Designing a nanobody against an acyl carrier protein

The surface covered by this nanobody lies on an acyl carrier protein from Chromobacteriaceae and consists of helical segments and their neighbouring loops. It mixes leucines, isoleucines and alanines with a scattering of polar and charged side chains.

Target sequence: MMDAVEKQIFPVEARVLAVMAATLGADVESMRPQASLVDELYADSLELLDMVMALNDAFGIEIGADDIAGIRTVGDVCSAVRQRLAA

Starting nanobody: QVQLVESGGGLVQAGGSLRLSCAASGSIGLILEIGWYRQAPGKQRELVAAINIWGKPKYADSVKGRFTISRDNAKNTVYLQMNSLKPGDTAVYYCNLLEFKDQRAYNYWGQGTQVTVSS

Every structure and binding effect here is computed, so each is a plausible estimate and not a measurement. Residues are numbered sequentially along each chain, without an antibody numbering scheme. Each trial changes the nanobody and is judged against the incumbent, the best design up to that point.

At the outset, the nanobody's CDR1 loop lies against the target's Ser45, Leu49, Ala65, Ile68 and Ala69. CDR2 reaches the target loops around Val38 and Arg72, while CDR3 extends from the target's Leu49 to Asn56 and Glu62.

Trial 1. Serine in place of Asn52, in CDR2, is predicted to be damaging. The asparagine grazes the target's Val38 and Ser45, and the shorter serine reaches only Ser45. The nanobody's Trp54 gains contact with the target's Asp44, to no net benefit. Asparagine may help shape the loop, since its own slight contacts explain little.

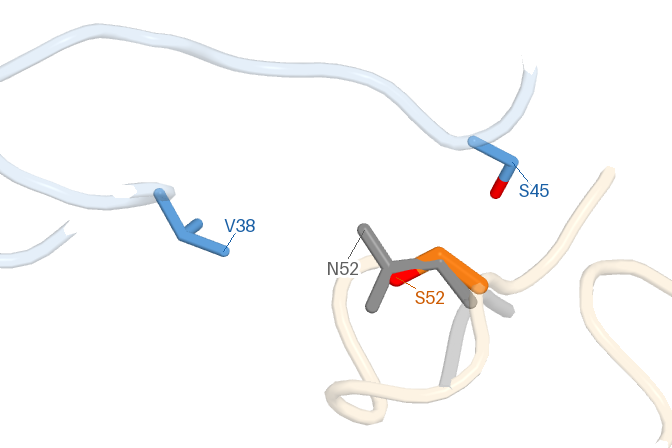
Serine in place of Asn52 near the target's Val38 and Ser45, with the old side chain gray, the new one orange and target residues blue. The close-ups each come from a single predicted structure, whose polar contacts are dashed; a bond that most other predictions lack is treated as absent in the text.

Trial 2. Aspartate in place of Glu33, in CDR1, is also predicted to be damaging. Glutamate rests against the target's Ser45 and hydrogen-bonds to it. Aspartate has the same charge but is one carbon shorter and only brushes the serine, so reach seems to matter. New contacts do not compensate: the nanobody's Ile53 meets the target's Ile68, and its Lys56 forms a salt bridge with the target's Asp39.

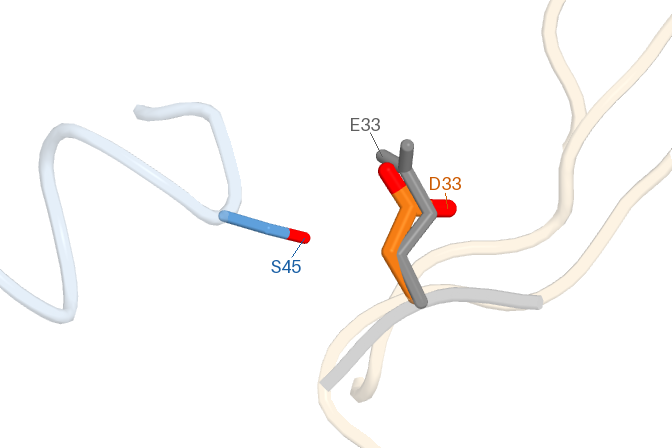
Aspartate in place of Glu33, beside the target's Ser45.

Trial 3. Glycine in place of Asp102, in CDR3, is predicted to be tolerated, with essentially no change in standing. Neither residue keeps a steady contact with the target, which probably explains the indifference. Elsewhere, the Lys56 salt bridge appears again and the nanobody's Leu30 loses the target's Ala69. The incumbent stays.

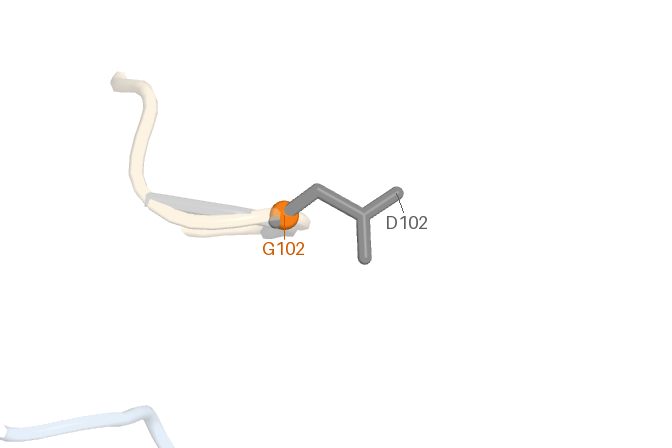
Glycine in place of Asp102, with no target residue near enough to draw.

Trial 4. With glutamate in place of Ile53, in CDR2, the predicted effect is severely damaging. Isoleucine sits just at the edge of the target's Leu48, Ile68 and Ala69, and the variant cannot be placed reliably on the target. Even a lightly contacting position may reject a charge when its surroundings are nonpolar.

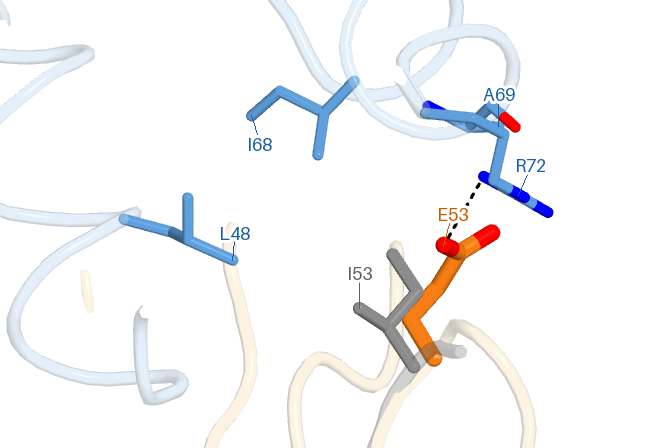
Glutamate in place of Ile53, with the target's Leu48, Ile68, Ala69 and Arg72.

Trial 5. Methionine in place of Trp54, in CDR2, is predicted to be highly damaging. Tryptophan nestles among the target's Leu37, Val38, Ala43, Leu48 and Arg72 and hydrogen-bonds to the backbone of Ile71. With methionine, no dependable complex emerges. Although hydrophobic, it lacks both the broad ring and the ring NH, and either loss could matter.

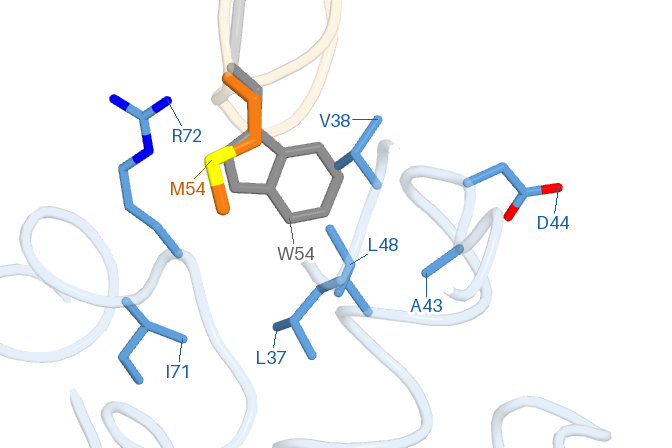
Methionine in place of Trp54, among the target's Leu37, Val38, Ala43, Leu48, Ile71 and Arg72.

Trial 6. Asparagine in place of Phe100, in CDR3, is predicted to be very damaging. The phenyl ring lies across the target's Leu49, Gly64, Ala65 and Ile68, whereas the variant's position on the target is uncertain. A smaller, polar amide is presumably a poor cover for this nonpolar patch.

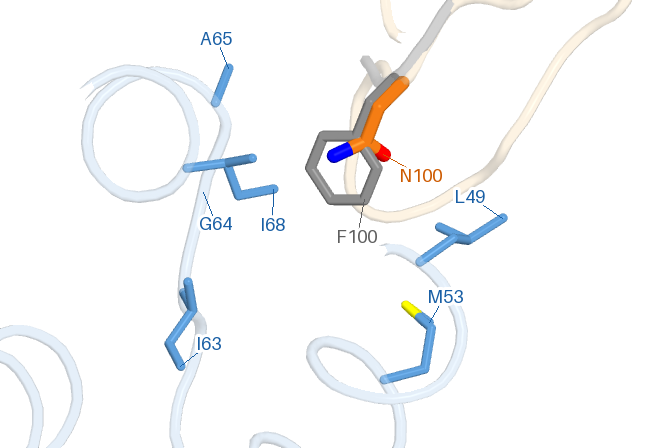
Asparagine in place of Phe100, laid onto the incumbent's pose near the target's Leu49, Gly64, Ala65 and Ile68.

Trial 7. Serine in place of Phe100 is likewise predicted to be severely damaging, and again the arrangement of the complex is unresolved. Serine would leave most of the ring's space empty. Both replacements are smaller and more polar, so these results cannot separate size from chemistry.

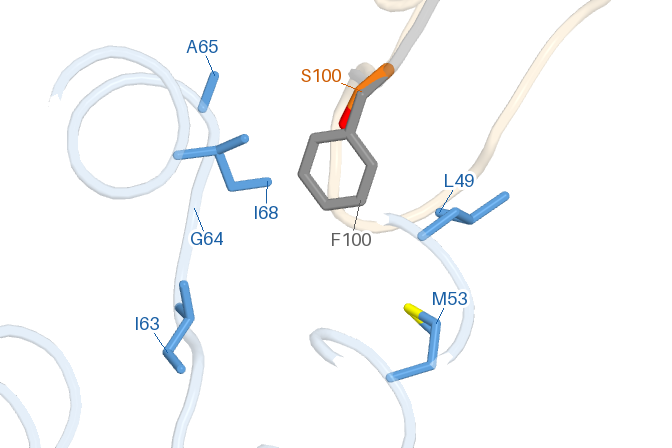
Serine in place of Phe100, overlaid on the incumbent's pose beside the target's Leu49, Gly64, Ala65 and Ile68.

Trial 8. For isoleucine in place of Ala105, in CDR3, the prediction is strongly damaging. Alanine's methyl group already rests on the target's Leu49, and the variant finds no convincing fit. Isoleucine suits a leucine chemically, so crowding is the likelier problem.

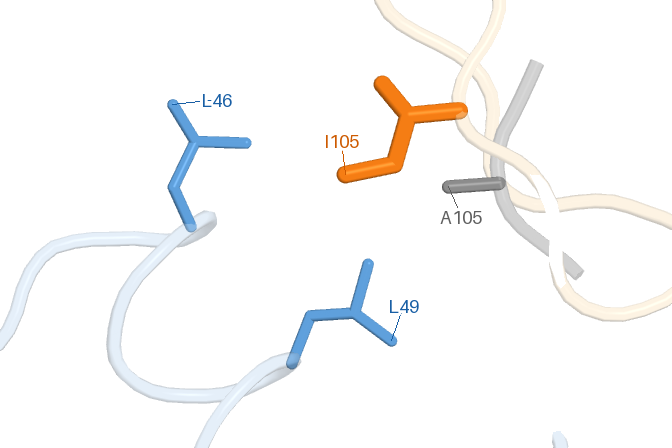
Isoleucine in place of Ala105, next to the target's Leu46 and Leu49.

Trial 9. Valine in place of Ala105 is predicted to be very damaging too. It is smaller than isoleucine, yet the nanobody still cannot be placed with confidence. Both side chains branch right beside the backbone, where there may be little room against the target's Leu49.

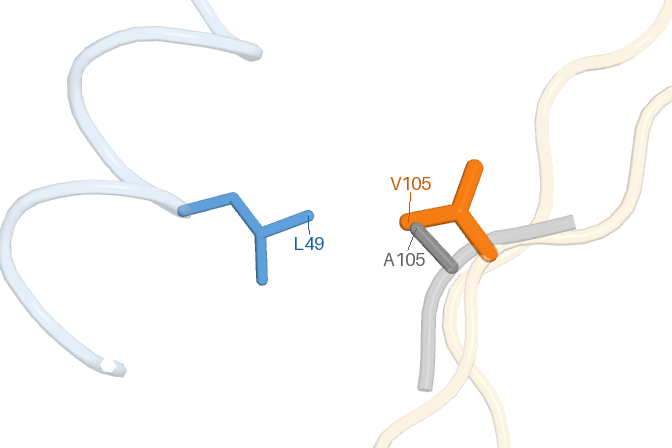
Valine in place of Ala105, facing the target's Leu49.

Trial 10. Valine in place of Leu30, in CDR1, is predicted to be severely damaging. Leucine spans the target's Ala65, Ile68 and Ala69, while valine retains only Ala65. Both are hydrophobic, which suggests that leucine's length and shape are needed to cover this helix.

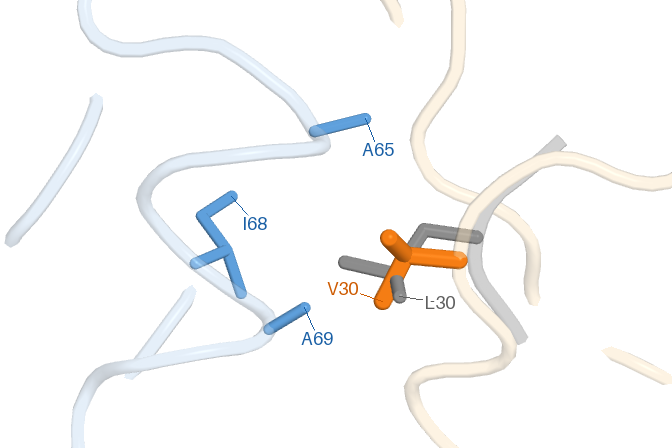
Valine in place of Leu30, against the target's Ala65, Ile68 and Ala69.

Trial 11. Arginine in place of Leu30 brings a change predicted to be highly damaging. Leucine's fit against the target's alanines and Ile68 gives way to an ill-defined complex. Arginine has length to spare, but its charged tip probably sits badly on that nonpolar face.

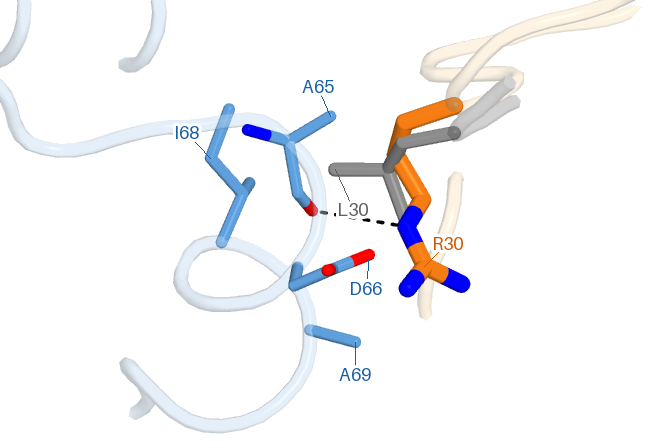
Arginine in place of Leu30, with the target's Ala65, Asp66, Ile68 and Ala69.

Trial 12. Phenylalanine in place of Leu98, in CDR3, is predicted to be advantageous. Leucine only skims the target's Ser45 and Leu46, but the ring settles against both and reaches Leu49, plausibly filling spare space. The nanobody's Lys56 gains its salt bridge to Asp39, while its Leu32 loses the target's Leu49 and its Gln103 loses a hydrogen bond to the target's Asn56. Since that salt bridge has appeared before without a net gain, the ring's packing is the likelier cause. This design becomes the incumbent.

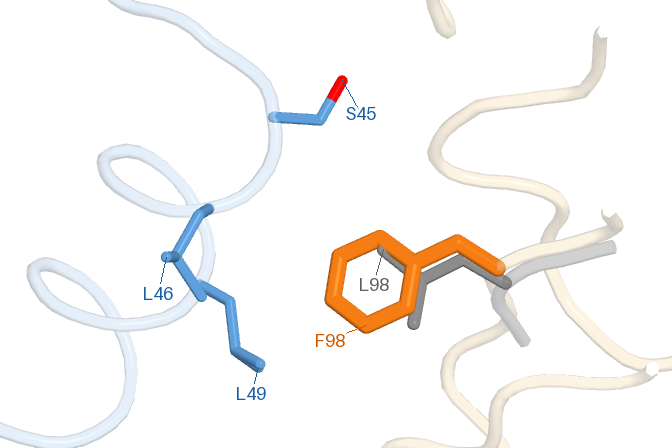
Phenylalanine in place of Leu98, beside the target's Ser45, Leu46 and Leu49.

Trial 13. Isoleucine in place of Phe100 is predicted to be very damaging, leaving no trustworthy model of the complex. Unlike asparagine and serine, isoleucine is nonpolar, so hydrophobicity alone seems insufficient. The patch between the target's Leu49 and Ile68 appears to need the size or flat face of the ring.

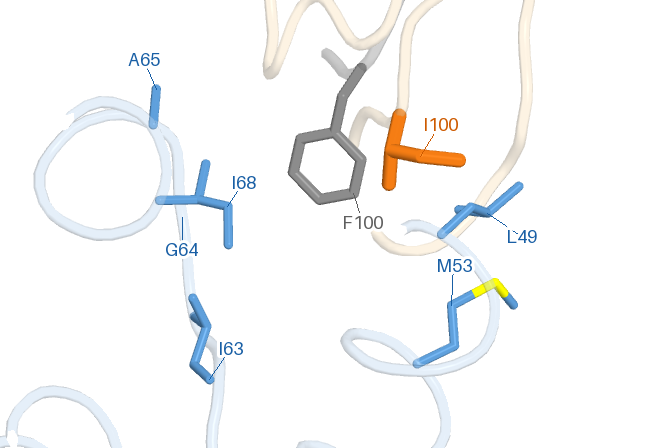
Isoleucine in place of Phe100, near the target's Leu49, Gly64, Ala65 and Ile68.

Trial 14. Glycine in place of Ala105 is predicted to be advantageous. Without the methyl group, contact with the target's Leu49 becomes faint. The nanobody's Gln103 regains its hydrogen bond to Asn56 but gives up one to the backbone of the target's Ile63, and Leu30 loses the target's Ala69. The contacts alone do not explain the gain. Glycine may relieve crowding or let CDR3 bend more comfortably, which would fit the results with valine and isoleucine. The new incumbent carries Phe98 and Gly105.

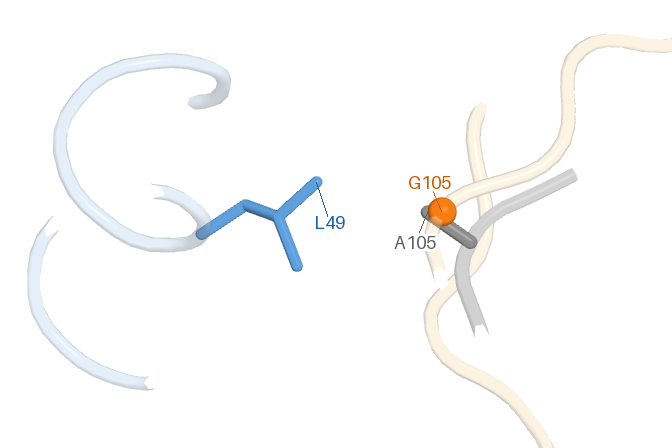
Glycine in place of Ala105, next to the target's Leu49.

Trial 15. Arginine in place of Phe98 is predicted to be severely damaging. The ring covers the target's Ser45, Leu46 and Leu49, and with arginine the docking becomes unreliable. Taken with the gain over leucine, this suggests that bulk helps here when it is nonpolar.

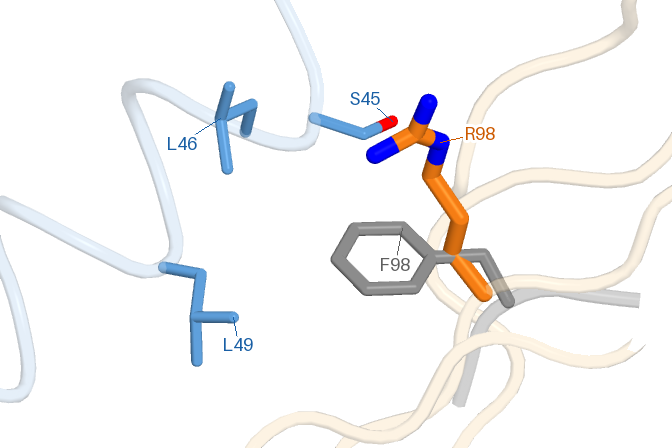
Arginine in place of Phe98, with the target's Ser45, Leu46 and Leu49.

Trial 16. With histidine in place of Leu30, the change is predicted to be strongly damaging. Leucine now rests on the target's Ala65 and Ile68, while the variant has no well-defined placement. A flat, polar imidazole probably matches these aliphatic side chains poorly.

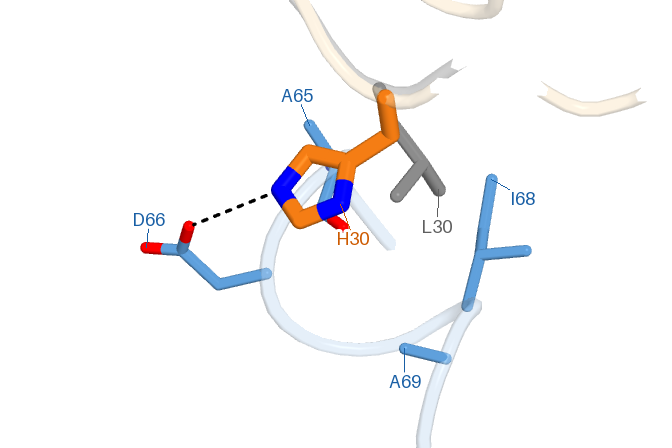
Histidine in place of Leu30, near the target's Ala65, Asp66, Ile68 and Ala69.

Trial 17. Aspartate in place of Leu32, in CDR1, is predicted to be highly damaging, and the complex cannot be modelled with confidence. Leu32 hydrogen-bonds to the target's Ser45 through its backbone, which aspartate could do too, so that contact does not explain the result. A charge near the target's leucines may be costly, or the loop may lose its shape.

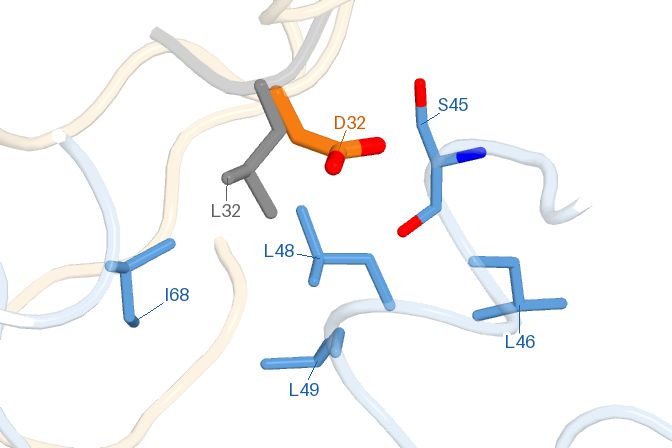
Aspartate in place of Leu32, laid onto the incumbent's pose by the target's Ser45, Leu46, Leu48 and Leu49.

Trial 18. Valine in place of Gly105 is predicted to be very damaging. Glycine just grazes the target's Leu49, and valine again yields no credible arrangement. Its poor showing with either Leu98 or Phe98 in the nanobody supports the idea of a tight space.

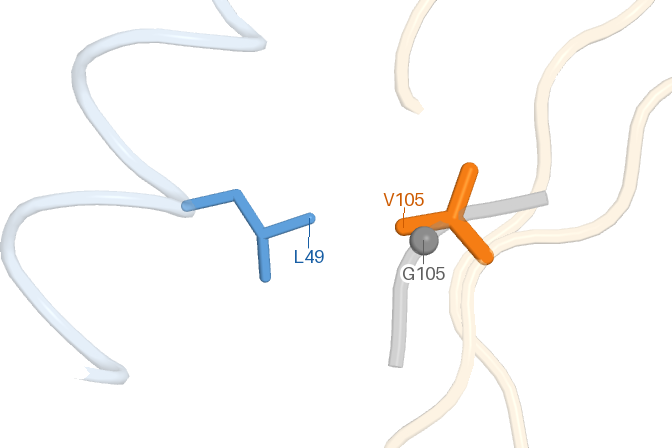
Valine in place of Gly105, facing the target's Leu49.

Trial 19. Lysine in place of Leu30 is predicted to be severely damaging. Leucine's contacts with the target's Ala65 and Ile68 give way to an uncertain placement. As with arginine, a long charged side chain seems unsuitable, despite the target's nearby Asp66.

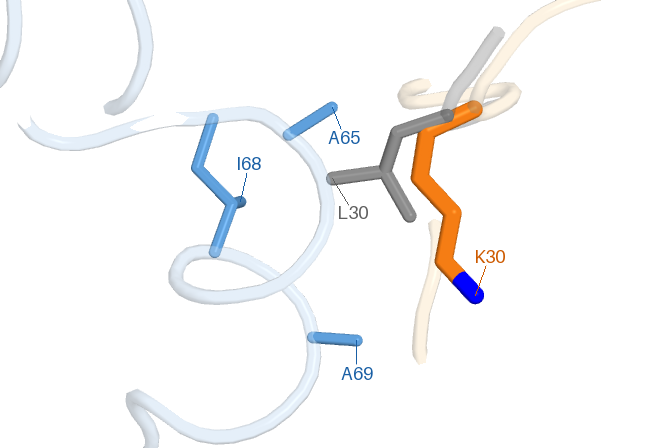
Lysine in place of Leu30, with the target's Ala65, Ile68 and Ala69.

The best design overall is that of trial 14, with phenylalanine in place of Leu98 and glycine in place of Ala105. It is predicted to be far better than the start, and its interface is modelled with confidence.

Final nanobody: QVQLVESGGGLVQAGGSLRLSCAASGSIGLILEIGWYRQAPGKQRELVAAINIWGKPKYADSVKGRFTISRDNAKNTVYLQMNSLKPGDTAVYYCNLFEFKDQRGYNYWGQGTQVTVSS

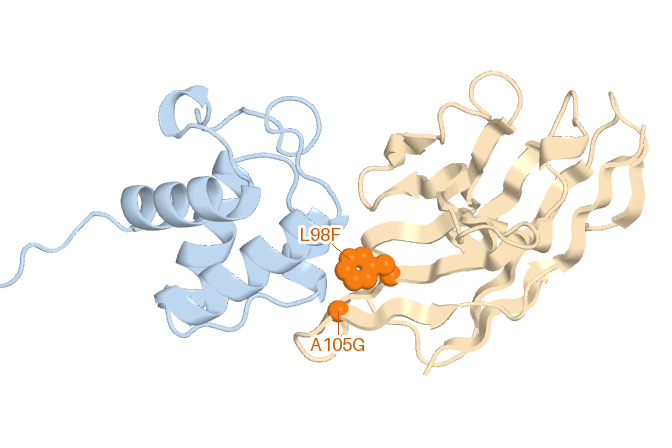
The whole final complex, with the target pale blue, the nanobody pale orange and the side chains that differ from the start as orange spheres.

For this target, the predictions favor well-fitted nonpolar side chains, especially aromatic rings. The nanobody's Trp54 lies among the target's Leu37, Val38, Ala43, Leu48 and Arg72 and bonds to the Ile71 backbone. Its Phe98 covers the target's Ser45, Leu46 and Leu49, and its Phe100 covers Leu49, Val52, Gly64, Ala65 and Ile68. Leucine is preferred at nanobody position 30, against the target's Ala65 and Ile68, and glycine at 105, beside Leu49.

Among polar contacts, the predictions favor glutamate at position 33, long enough to bond to the target's Ser45, which the backbone of Leu32 also engages. The nanobody's Lys56 pairs with Asp39, and its Gln103 meets Asn56 and Glu62, though neither position is tested directly. Asn52 is better kept, while position 102 accepts glycine.

The changes to avoid, by these predictions, are charges at nanobody positions 30, 32, 53 and 98, a shorter or polar side chain at 30, loss of the rings at 54 and 100, and branched side chains at 105.